# Redesigning a minibinder against bacterial WbxC

Target, WbxC: MGELIVFINKIINFITLIYSQIKYKLLMYSFGYKSRIIKPMLISNHKYISVGDNVIIRNGIRLEVVDPQNEVVIKIGNNVNIEQYVHIVARCNVSIGDNVSITGGCSIVDVIHPYDDIFAIDKIGSRIEKIDMPVSIGDGSFIGFGSHINPGVKIGRNCIVGARSVVTKNVDDYSVVAGNPAKIIKKYNFDTKVWEKV

Starting binder: GLTPEEKAALREALQEAQDALQFFKSHPKKMSESDMEAIELLMALVDAFESALENGEFDEEELEEVFEALMDYFN

Predicted structure:
Amino acid sequence: MGELIVFINKIINFITLIYSQIKYKLLMYSFGYKSRIIKPMLISNHKYISVGDNVIIRNGIRLEVVDPQNEVVIKIGNNVNIEQYVHIVARCNVSIGDNVSITGGCSIVDVIHPYDDIFAIDKIGSRIEKIDMPVSIGDGSFIGFGSHINPGVKIGRNCIVGARSVVTKNVDDYSVVAGNPAKIIKKYNFDTKVWEKV
Amino acid sequence: GLTPEEKAALREALQEAQDALQFFKSHPKKMSESDMEAIELLMALVDAFESALENGEFDEEELEEVFEALMDYFN
């Protein structure tokens, strides 16, 4: 009884894989081998999105290109896991390197909503600054649960962003950051081969 | 016979396969030979799931055969 349900669920998962492969290879700038997107909430302007090989994007993704400024606006490398309900909104460039893990509920945006004119009659949310604020996440980095990456932030290689952090400044390679706003709390010491508090 | 839980799983599987097939019908572009083979397998799954729901029984041997064919598509 339960074995039949497990088997049917395996078939469902495989249907999702085939569907992702055929659909996103057709719609996106590129969509790599064995990559899949499971039950997205919203994907817009697919042709500006590049996804590498062996990428798993889980339920509830919002992968949105607005006012695209480049041929590829969202670039996801190889061997990337993006967990549930991640929000990525880009106009110029959000680049995610290889072997990156983005855990659930994270948000990554390169878009700024200007608010300085308190007399404007349109909503702040309908205004988008026409400025390039690219975001990058270096190879091997881990973005902790529920974290937000601000426009213009460059996160280096093999970094760890602690859960529920708000990253407002660049993060050097081999660093651990945490908090809101995030601060560097550890760096990897290659001489001692351990993560050391800073 | 199929349990209510098994029927619910089959309805979900049927819906997923039908959604995929509807996408392919609405995008009549050049498909590779392997893409067309995958589409044919999805159609066979729809037929099998519809028959199982109607009859209240599922052919385990057919299910395994179809699943193995789907696994081969990706390799």
């Amino acid at each position: 009884m339960g074995e039949l349900i497990v088997f049917i669920n395996k078939i469902i998962n495989f249907i999702t894989l085939i569907y992702s492969q055929i659909k996103y290879k057709l719609l996106m700038y590129s969509f790599g081998y064995k990559s899949r997107i499971i039950k997205p909430m919203l994907i817009s302007n697919h042709k500006y999105i590049s996804v590498g090989d062996n990428v798993i994007i889980r339920n509830g993704i919002r992968l949105e290109v607005v006012d695209p400024q480049n041929e590829v606006v969202i670039k996801i490398g190889n061997n990337v896991n993006i967990e549930q309900y991640v929000h990525i909104v880009a106009r110029c460039n959000v680049s995610i390197g290889d072997n990156v893990s983005i855990t659930g509920g994270c948000s990554i945006v390169d878009v700024i909503h200007p608010y300085d004119d308190i007399f404007a009659i349109d909503k702040i949310g309908s205004r988008i600054e026409k400025i390039d604020m690219p975001v990058s996440i270096g190879d091997g980095s881990f973005i902790g649960f529920g974290s937000h990456i601000n426009p213009g932030v460059k996160i280096g290689r093999n970094c760890i962003v602690g859960a529920r952090s708000v990253v407002t400044k660049n993060v050097d390679d081999y660093s651990v950051v945490a908090g809101n706003p995030a601060k560097i709390i550890k760096k990897y010491n290659f001489d001692t081969k351990v993560w050391e508090k800073v | 016979g199929l349990t209510p839980e098994e029927k619910a799983a089959l309805r979900e599987a049927l819906q997923e396969a039908q959604d995929a097939l509807q996408f392919f019908k609405s995008h009549p572009k050049k498909m590779s030979e392997s893409d067309m083979e995958a589409i044919e397998l999805l159609m066979a799954l729809v037929d099998a799931f519809e028959s199982a729901l109607e009859n209240g029984e599922f052919d385990e041997e057919e299910l395994e055969e179809v699943f193995e064919a789907l696994m081969d598509y990706f390799n």

All structures and binding outcomes here were predicted by computation, and none was measured.

## Mutant 1

With A13D/D19M/F23Y/L45R, the modelled interface deteriorated sharply, leaving no reliable pose. In the starting binder, Ala13 had rested against target Ile12, and Leu45 against target Ile11 and Ile15. Placing charges on these greasy surfaces was probably costly. Binder Phe23, which had contacted target Tyr19, Lys23 and Leu26, also gained a hydroxyl, while position 19 had only grazed the target. The starting design remained the incumbent, the best so far.

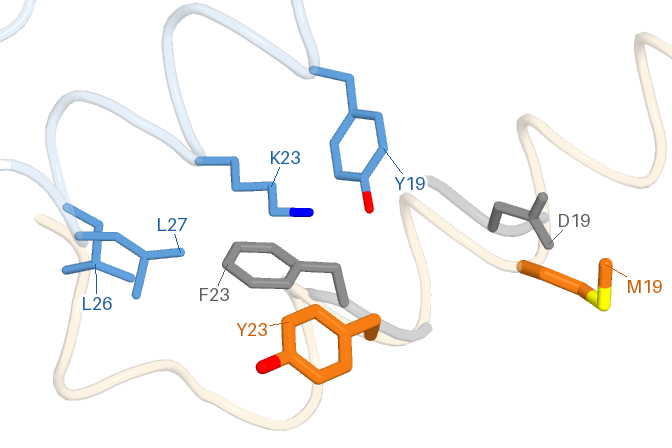
F23Y and D19M are overlaid on the earlier pose, with old side chains gray, new ones orange, and target Tyr19, Lys23, Leu26 and Leu27 blue. Here and below, any dashes link polar atoms that lie close in one sampled model; the discussion ignores those that don't recur across predictions.

## Mutant 2

E12V/F23I/L63I/L70F made the modelled interface deteriorate. Binder Glu12 had touched target Ile12 and formed a salt bridge with Lys39, whereas valine made no lasting contact. Isoleucine at binder position 23 kept target Lys23 but lost Tyr19 and Leu26, and the binder's Phe24 and Asp35 let go of target Ile22. Those losses apparently outweighed the gains, which included binder Ile63 reaching target Ile11 and binder Phe70 reaching target Ile18.

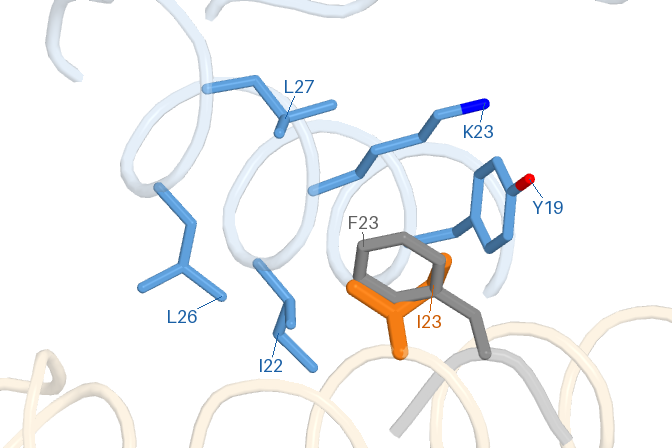
F23I is shown with target Tyr19, Ile22, Lys23, Leu26 and Leu27.

## Mutant 3

The mutations D19E/D35E/F58P/M71Q improved the modelled interface, and this mutant became the incumbent. Each position kept its partner: binder Glu19 brushed target Tyr19, Glu35 lay against target Ile22, Pro58 against target Leu4, and Gln71 against target Phe14. Proline may have stiffened its loop, and glutamate generally suits a helix better than aspartate does. The unchanged contacts did not explain the gain, however, and no single mutation could be credited.

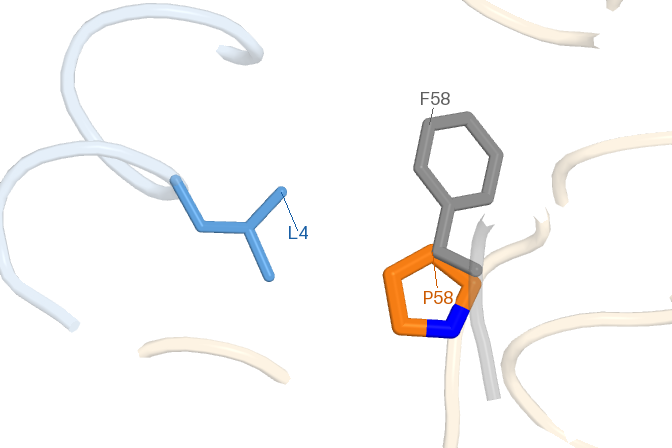
F58P is shown beside target Leu4.

## Mutant 4

When E16V/E19Y/E64V/F74M was introduced, the modelled interface deteriorated. In the incumbent, binder Glu16 held the salt bridge to target Lys39, and valine traded it for contact with target Ile15. The new binder Tyr19 and Val64 settled against target Tyr19 and Phe7, respectively. Binder Met74 retained the phenylalanine's contacts with target Phe14, Leu17 and Ile18 and added Gln21. The extra packing may not have repaid the loss of a charge pair and an aromatic ring.

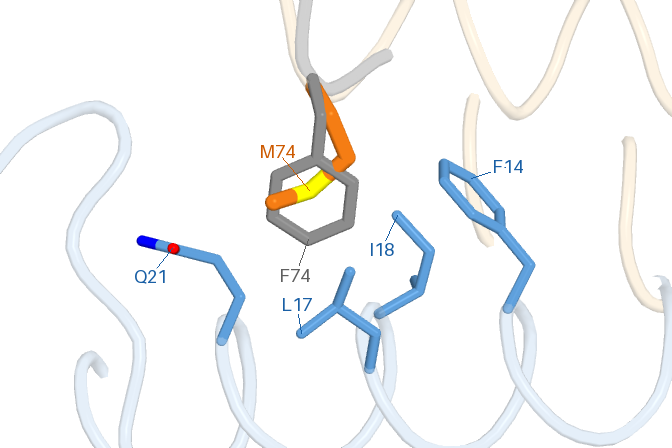
F74M is shown with target Phe14, Leu17, Ile18 and Gln21, the old binder overlaid on the new pose.

## Mutant 5

E6D/F24Y/F49K/Q71M caused a severe deterioration of the modelled interface, and the binder could not be placed with confidence. Its Phe49, in the second helix, had covered target Ile11, so a charged lysine there was a likely culprit. The shorter Asp6 may also have struggled to reach target Leu4 and Ile5, and Tyr24 put a hydroxyl on a ring that had met target Ile22. Met71 merely restored the starting residue.

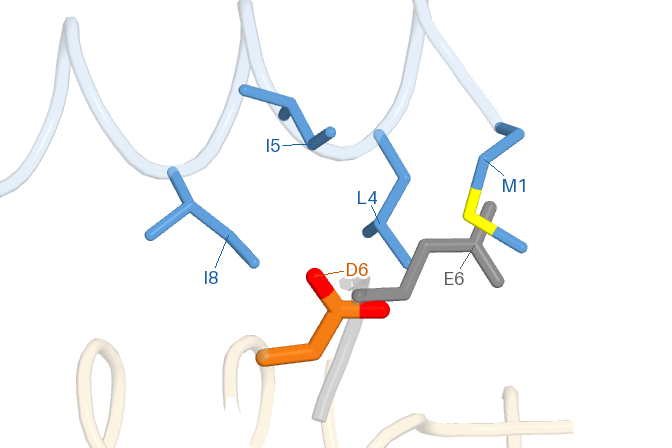
E6D is shown with target Met1, Leu4, Ile5 and Ile8.

## Mutant 6

Under A17G/A20P/F67L/Y73N, the modelled interface deteriorated badly and yielded no trustworthy pose. Glycine and proline both tend to destabilize helices, and here they entered the binder's first helix, where Ala17 had skimmed target Ile15 and Ala20 had met target Tyr19. The third helix lost two rings as well: Phe67, which had spanned target Phe7, Lys10, Ile11 and Phe14, and Tyr73, which had touched target Ile18. Either kind of damage might have sufficed.

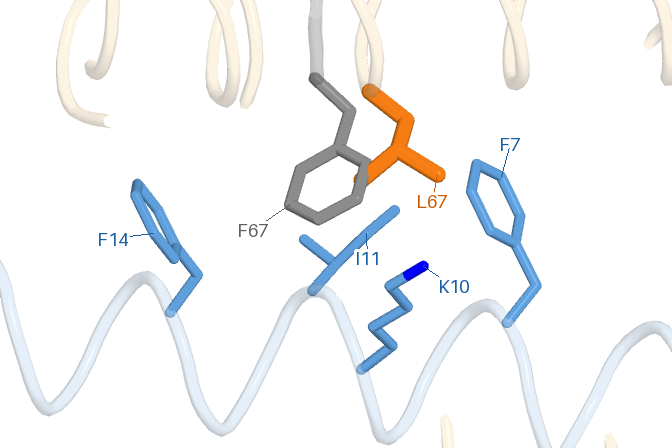
F67L is overlaid on the earlier pose among target Phe7, Lys10, Ile11 and Phe14.

## Mutant 7

A9L/F23E/P58F/F67V also brought a large deterioration in the modelled interface, with no dependable pose. The binder gave up two broadly engaged rings at once. Glutamate was probably a poor replacement for Phe23 against target Tyr19, Leu26 and Leu27, even with target Lys23 nearby, and valine offered much less surface than Phe67. The effects of enlarging binder Ala9, beside target Ile8, and of restoring Phe58 could not be separated from these.

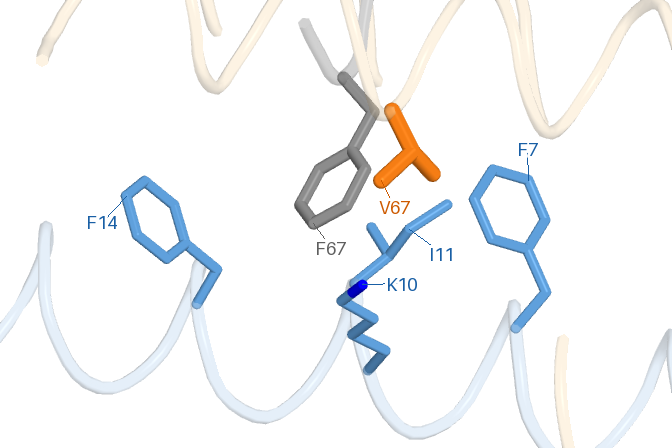
F67V is overlaid on the earlier pose with target Phe7, Lys10, Ile11 and Phe14.

## Mutant 8

After L10W/A13W/E35S/L45M, the modelled interface deteriorated steeply, and no convincing pose emerged. Binder Leu10 and Ala13 had faced target Ile8 and Ile12 from neighboring helical turns, and two tryptophans there may have crowded the helices apart. Serine also shortened the binder side chain that had reached target Ile22, while methionine reshaped the one against target Ile11 and Ile15.

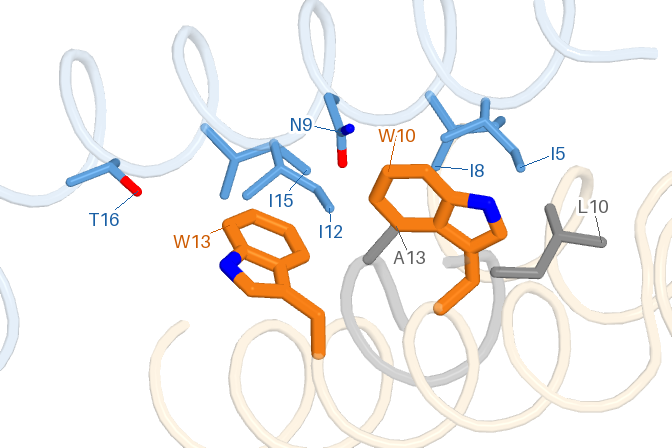
A13W and L10W are overlaid on the earlier pose near target Ile5, Ile8, Asn9, Ile12, Ile15 and Thr16.

## Mutant 9

The pair A13T/L63M was enough to make the modelled interface deteriorate greatly, leaving the pose uncertain. Binder Ala13 had sat against target Ile12, and binder Leu63 against target Phe7. Threonine is polar, branches close to the backbone and favors helices less than alanine, so it seemed the likelier problem. The methionine, though, was never tested alone.

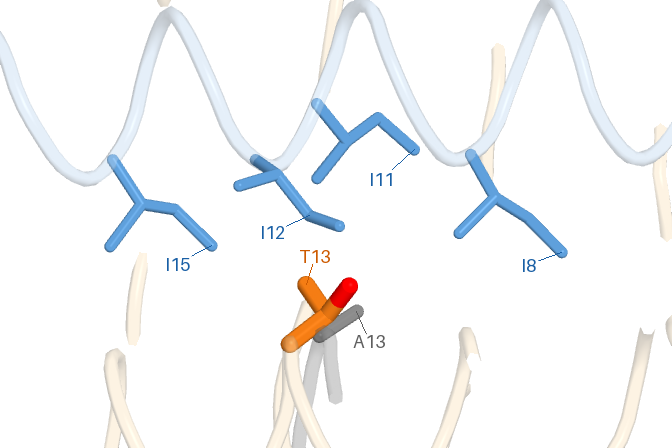
A13T is shown with target Ile8, Ile11, Ile12 and Ile15.

## Mutant 10

F24L/M31F/L63I/L70E produced a major deterioration of the modelled interface and no credible pose. Binder Leu70 had lain against target Phe14, and glutamate plausibly failed to replace that nonpolar contact. The binder also lost the Phe24 ring beside target Ile22, whereas its Met31 had had no stable partner in the incumbent. L63I had been compatible with a defined pose in mutant 2, making it a weaker suspect.

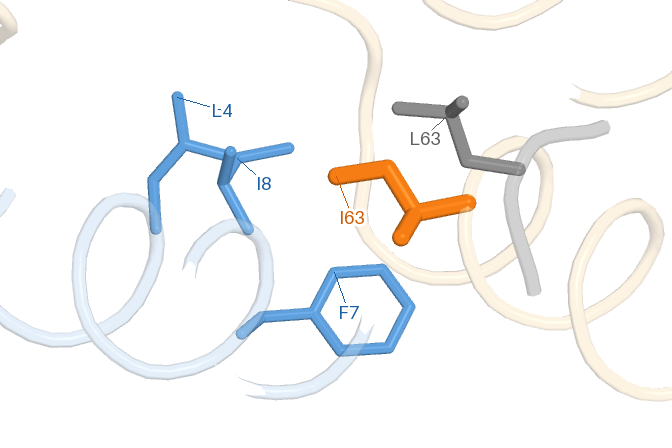
L63I is overlaid on the earlier pose with target Leu4, Phe7 and Ile8.

## Mutant 11

With L2I/E12D/A20I/F67L, the modelled interface deteriorated so far that the binder's placement became unreliable. Binder Leu2 had scarcely met target Leu4, but the other positions were more engaged. Aspartate shortened the side chain against target Ile12, and isoleucine added bulk beside target Tyr19. Binder Phe67 was again missing, which strengthened the suspicion that its ring was needed between target Phe7 and Phe14.

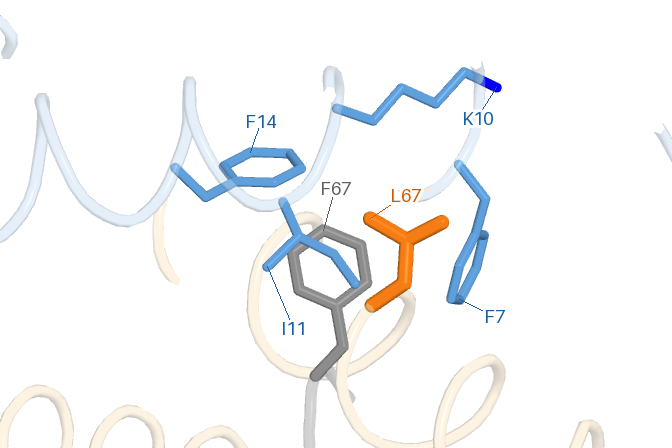
F67L is shown with target Phe7, Lys10, Ile11 and Phe14.

## Mutant 12

A13L/Q71R led the modelled interface to deteriorate. Alanine at binder position 13 had touched only target Ile12, while leucine reached Ile8, Ile11, Ile12 and Ile15. Binder Arg71 met target Phe14, as glutamine had. The contacts thus gave no clear reason for the decline, although a strained fit or the added positive charge may have contributed. Touching more residues did not guarantee a better design.

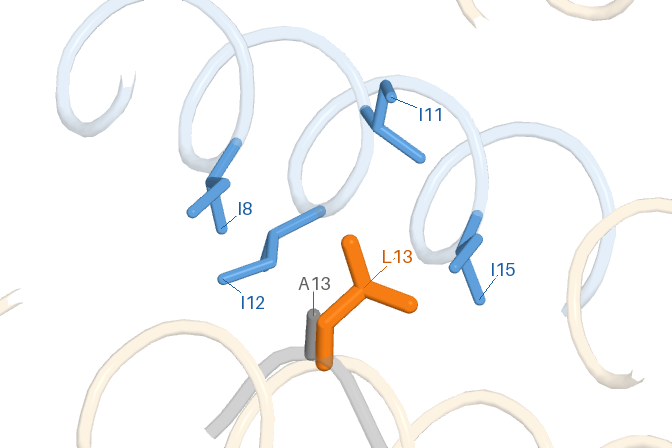
A13L is shown among target Ile8, Ile11, Ile12 and Ile15.

## Mutant 13

The modelled interface deteriorated with F23L/F74K. Leucine at binder position 23 kept target Lys23 and Leu26 but lost Tyr19 and Leu27. Binder Lys74 found no steady partner, where phenylalanine had covered target Phe14, Leu17 and Ile18. The pose shifted too: binder Glu6, Ala9 and Leu10 lost contacts with target Leu4 or Ile8, while binder Leu2 picked up both. The two rings had probably helped hold the binder in register.

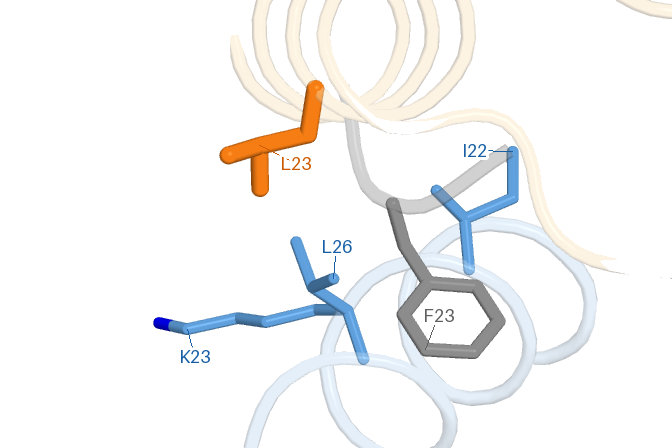
F23L is shown with target Ile22, Lys23 and Leu26, the old binder overlaid on the new pose.

## Mutant 14

F23Y/Y73L resulted in a drastic deterioration of the modelled interface, without a well-defined pose. Tyrosine preserved the ring at binder position 23 but added a hydroxyl, which may have lacked room or a partner near target Tyr19, Leu26 and Leu27. That would fit mutant 1, which shared the mutation. Replacing binder Tyr73, which had rested on target Ile18, could also have been responsible.

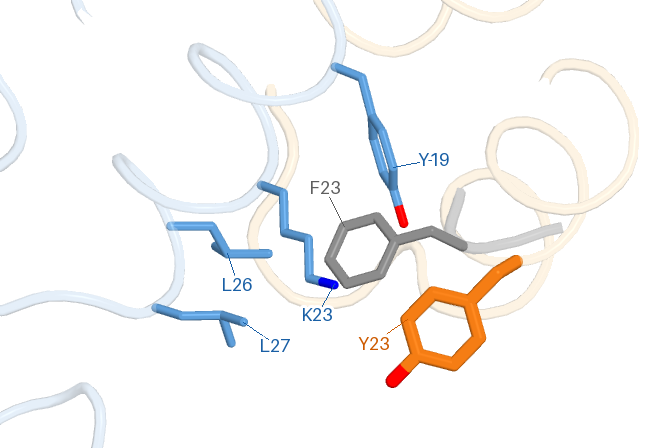
F23Y is overlaid on the earlier pose with target Tyr19, Lys23, Leu26 and Leu27.

## Mutant 15

With A9V/E16D, the modelled interface improved, and the mutant replaced the incumbent. Binder Val9 kept alanine's contact with target Ile8 and extended to Ile5, while binder Asp16 preserved the salt bridge to target Lys39. Elsewhere, binder Glu19, Phe23 and Leu42 gained packing against target Tyr19, Ile22 and Ile18, respectively, although binder Tyr73 lost Ile18. A little more nonpolar surface with the charge pair intact may explain the gain, but neither mutation was tested separately.

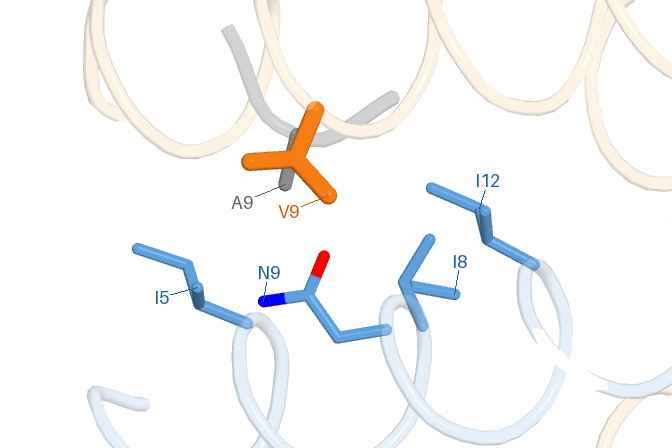
A9V is shown with target Ile5, Ile8, Asn9 and Ile12.

## Mutant 16

E5I/V9N/E12T/F23Q made the modelled interface deteriorate heavily, and no pose could be trusted. Polar amides replaced binder Val9, against target Ile5 and Ile8, and binder Phe23, against target Tyr19, Ile22, Lys23 and Leu26. This probably weakened nonpolar packing at both ends of the first helix. The binder glutamates that had touched target Ile5 and Ile12 also gave way to branched residues less suited to a helix.

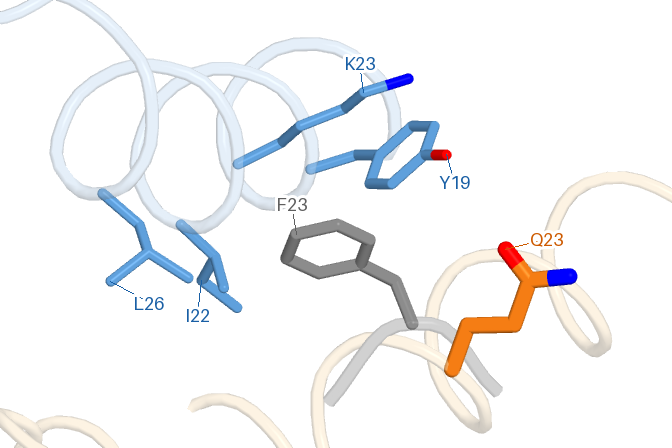
F23Q is overlaid on the earlier pose with target Tyr19, Ile22, Lys23 and Leu26.

## What the predictions favored against WbxC

The best design was mutant 15, carrying A9V/E16D/D19E/D35E/F58P/M71Q. Its modelled interface was confidently predicted and greatly improved over the start.

Final binder: GLTPEEKAVLREALQDAQEALQFFKSHPKKMSESEMEAIELLMALVDAFESALENGEPDEEELEEVFEALQDYFN

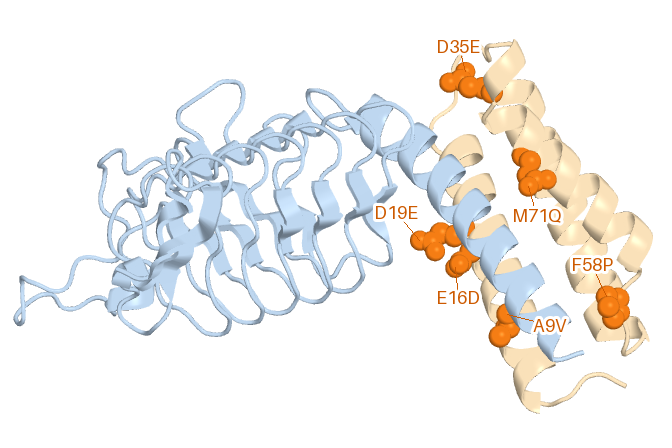
The final complex is shown with the target pale blue, the binder pale orange, and side chains that differ from the start as orange spheres.

The predictions favored covering the target's largely nonpolar helical surface from Leu4 to Leu26. Three binder phenylalanines made the broadest contacts: Phe23 on target Tyr19, Ile22, Lys23 and Leu26; Phe67 on target Phe7, Lys10, Ile11 and Phe14; and Phe74 on target Phe14, Leu17 and Ile18. Every mutant replacing one fared worse, though always alongside other mutations.

Around these rings, the favored binder had leucines at 10, 42, 45, 63 and 70, phenylalanine at 24, a compact valine at 9, and alanines at 13 and 20. An acidic residue at binder position 16 paired with target Lys39, and binder Glu19 hydrogen-bonded to target Tyr19. Proline was accepted in the binder's loop at 58, and glutamine at 71.

The predictions argued against new charges at binder positions 13, 45, 49, 70 and 74, against replacing Ala13 or Ala20, and against glycine or proline within the first helix. They favored modest changes that kept the aromatic contacts and the salt bridge in place.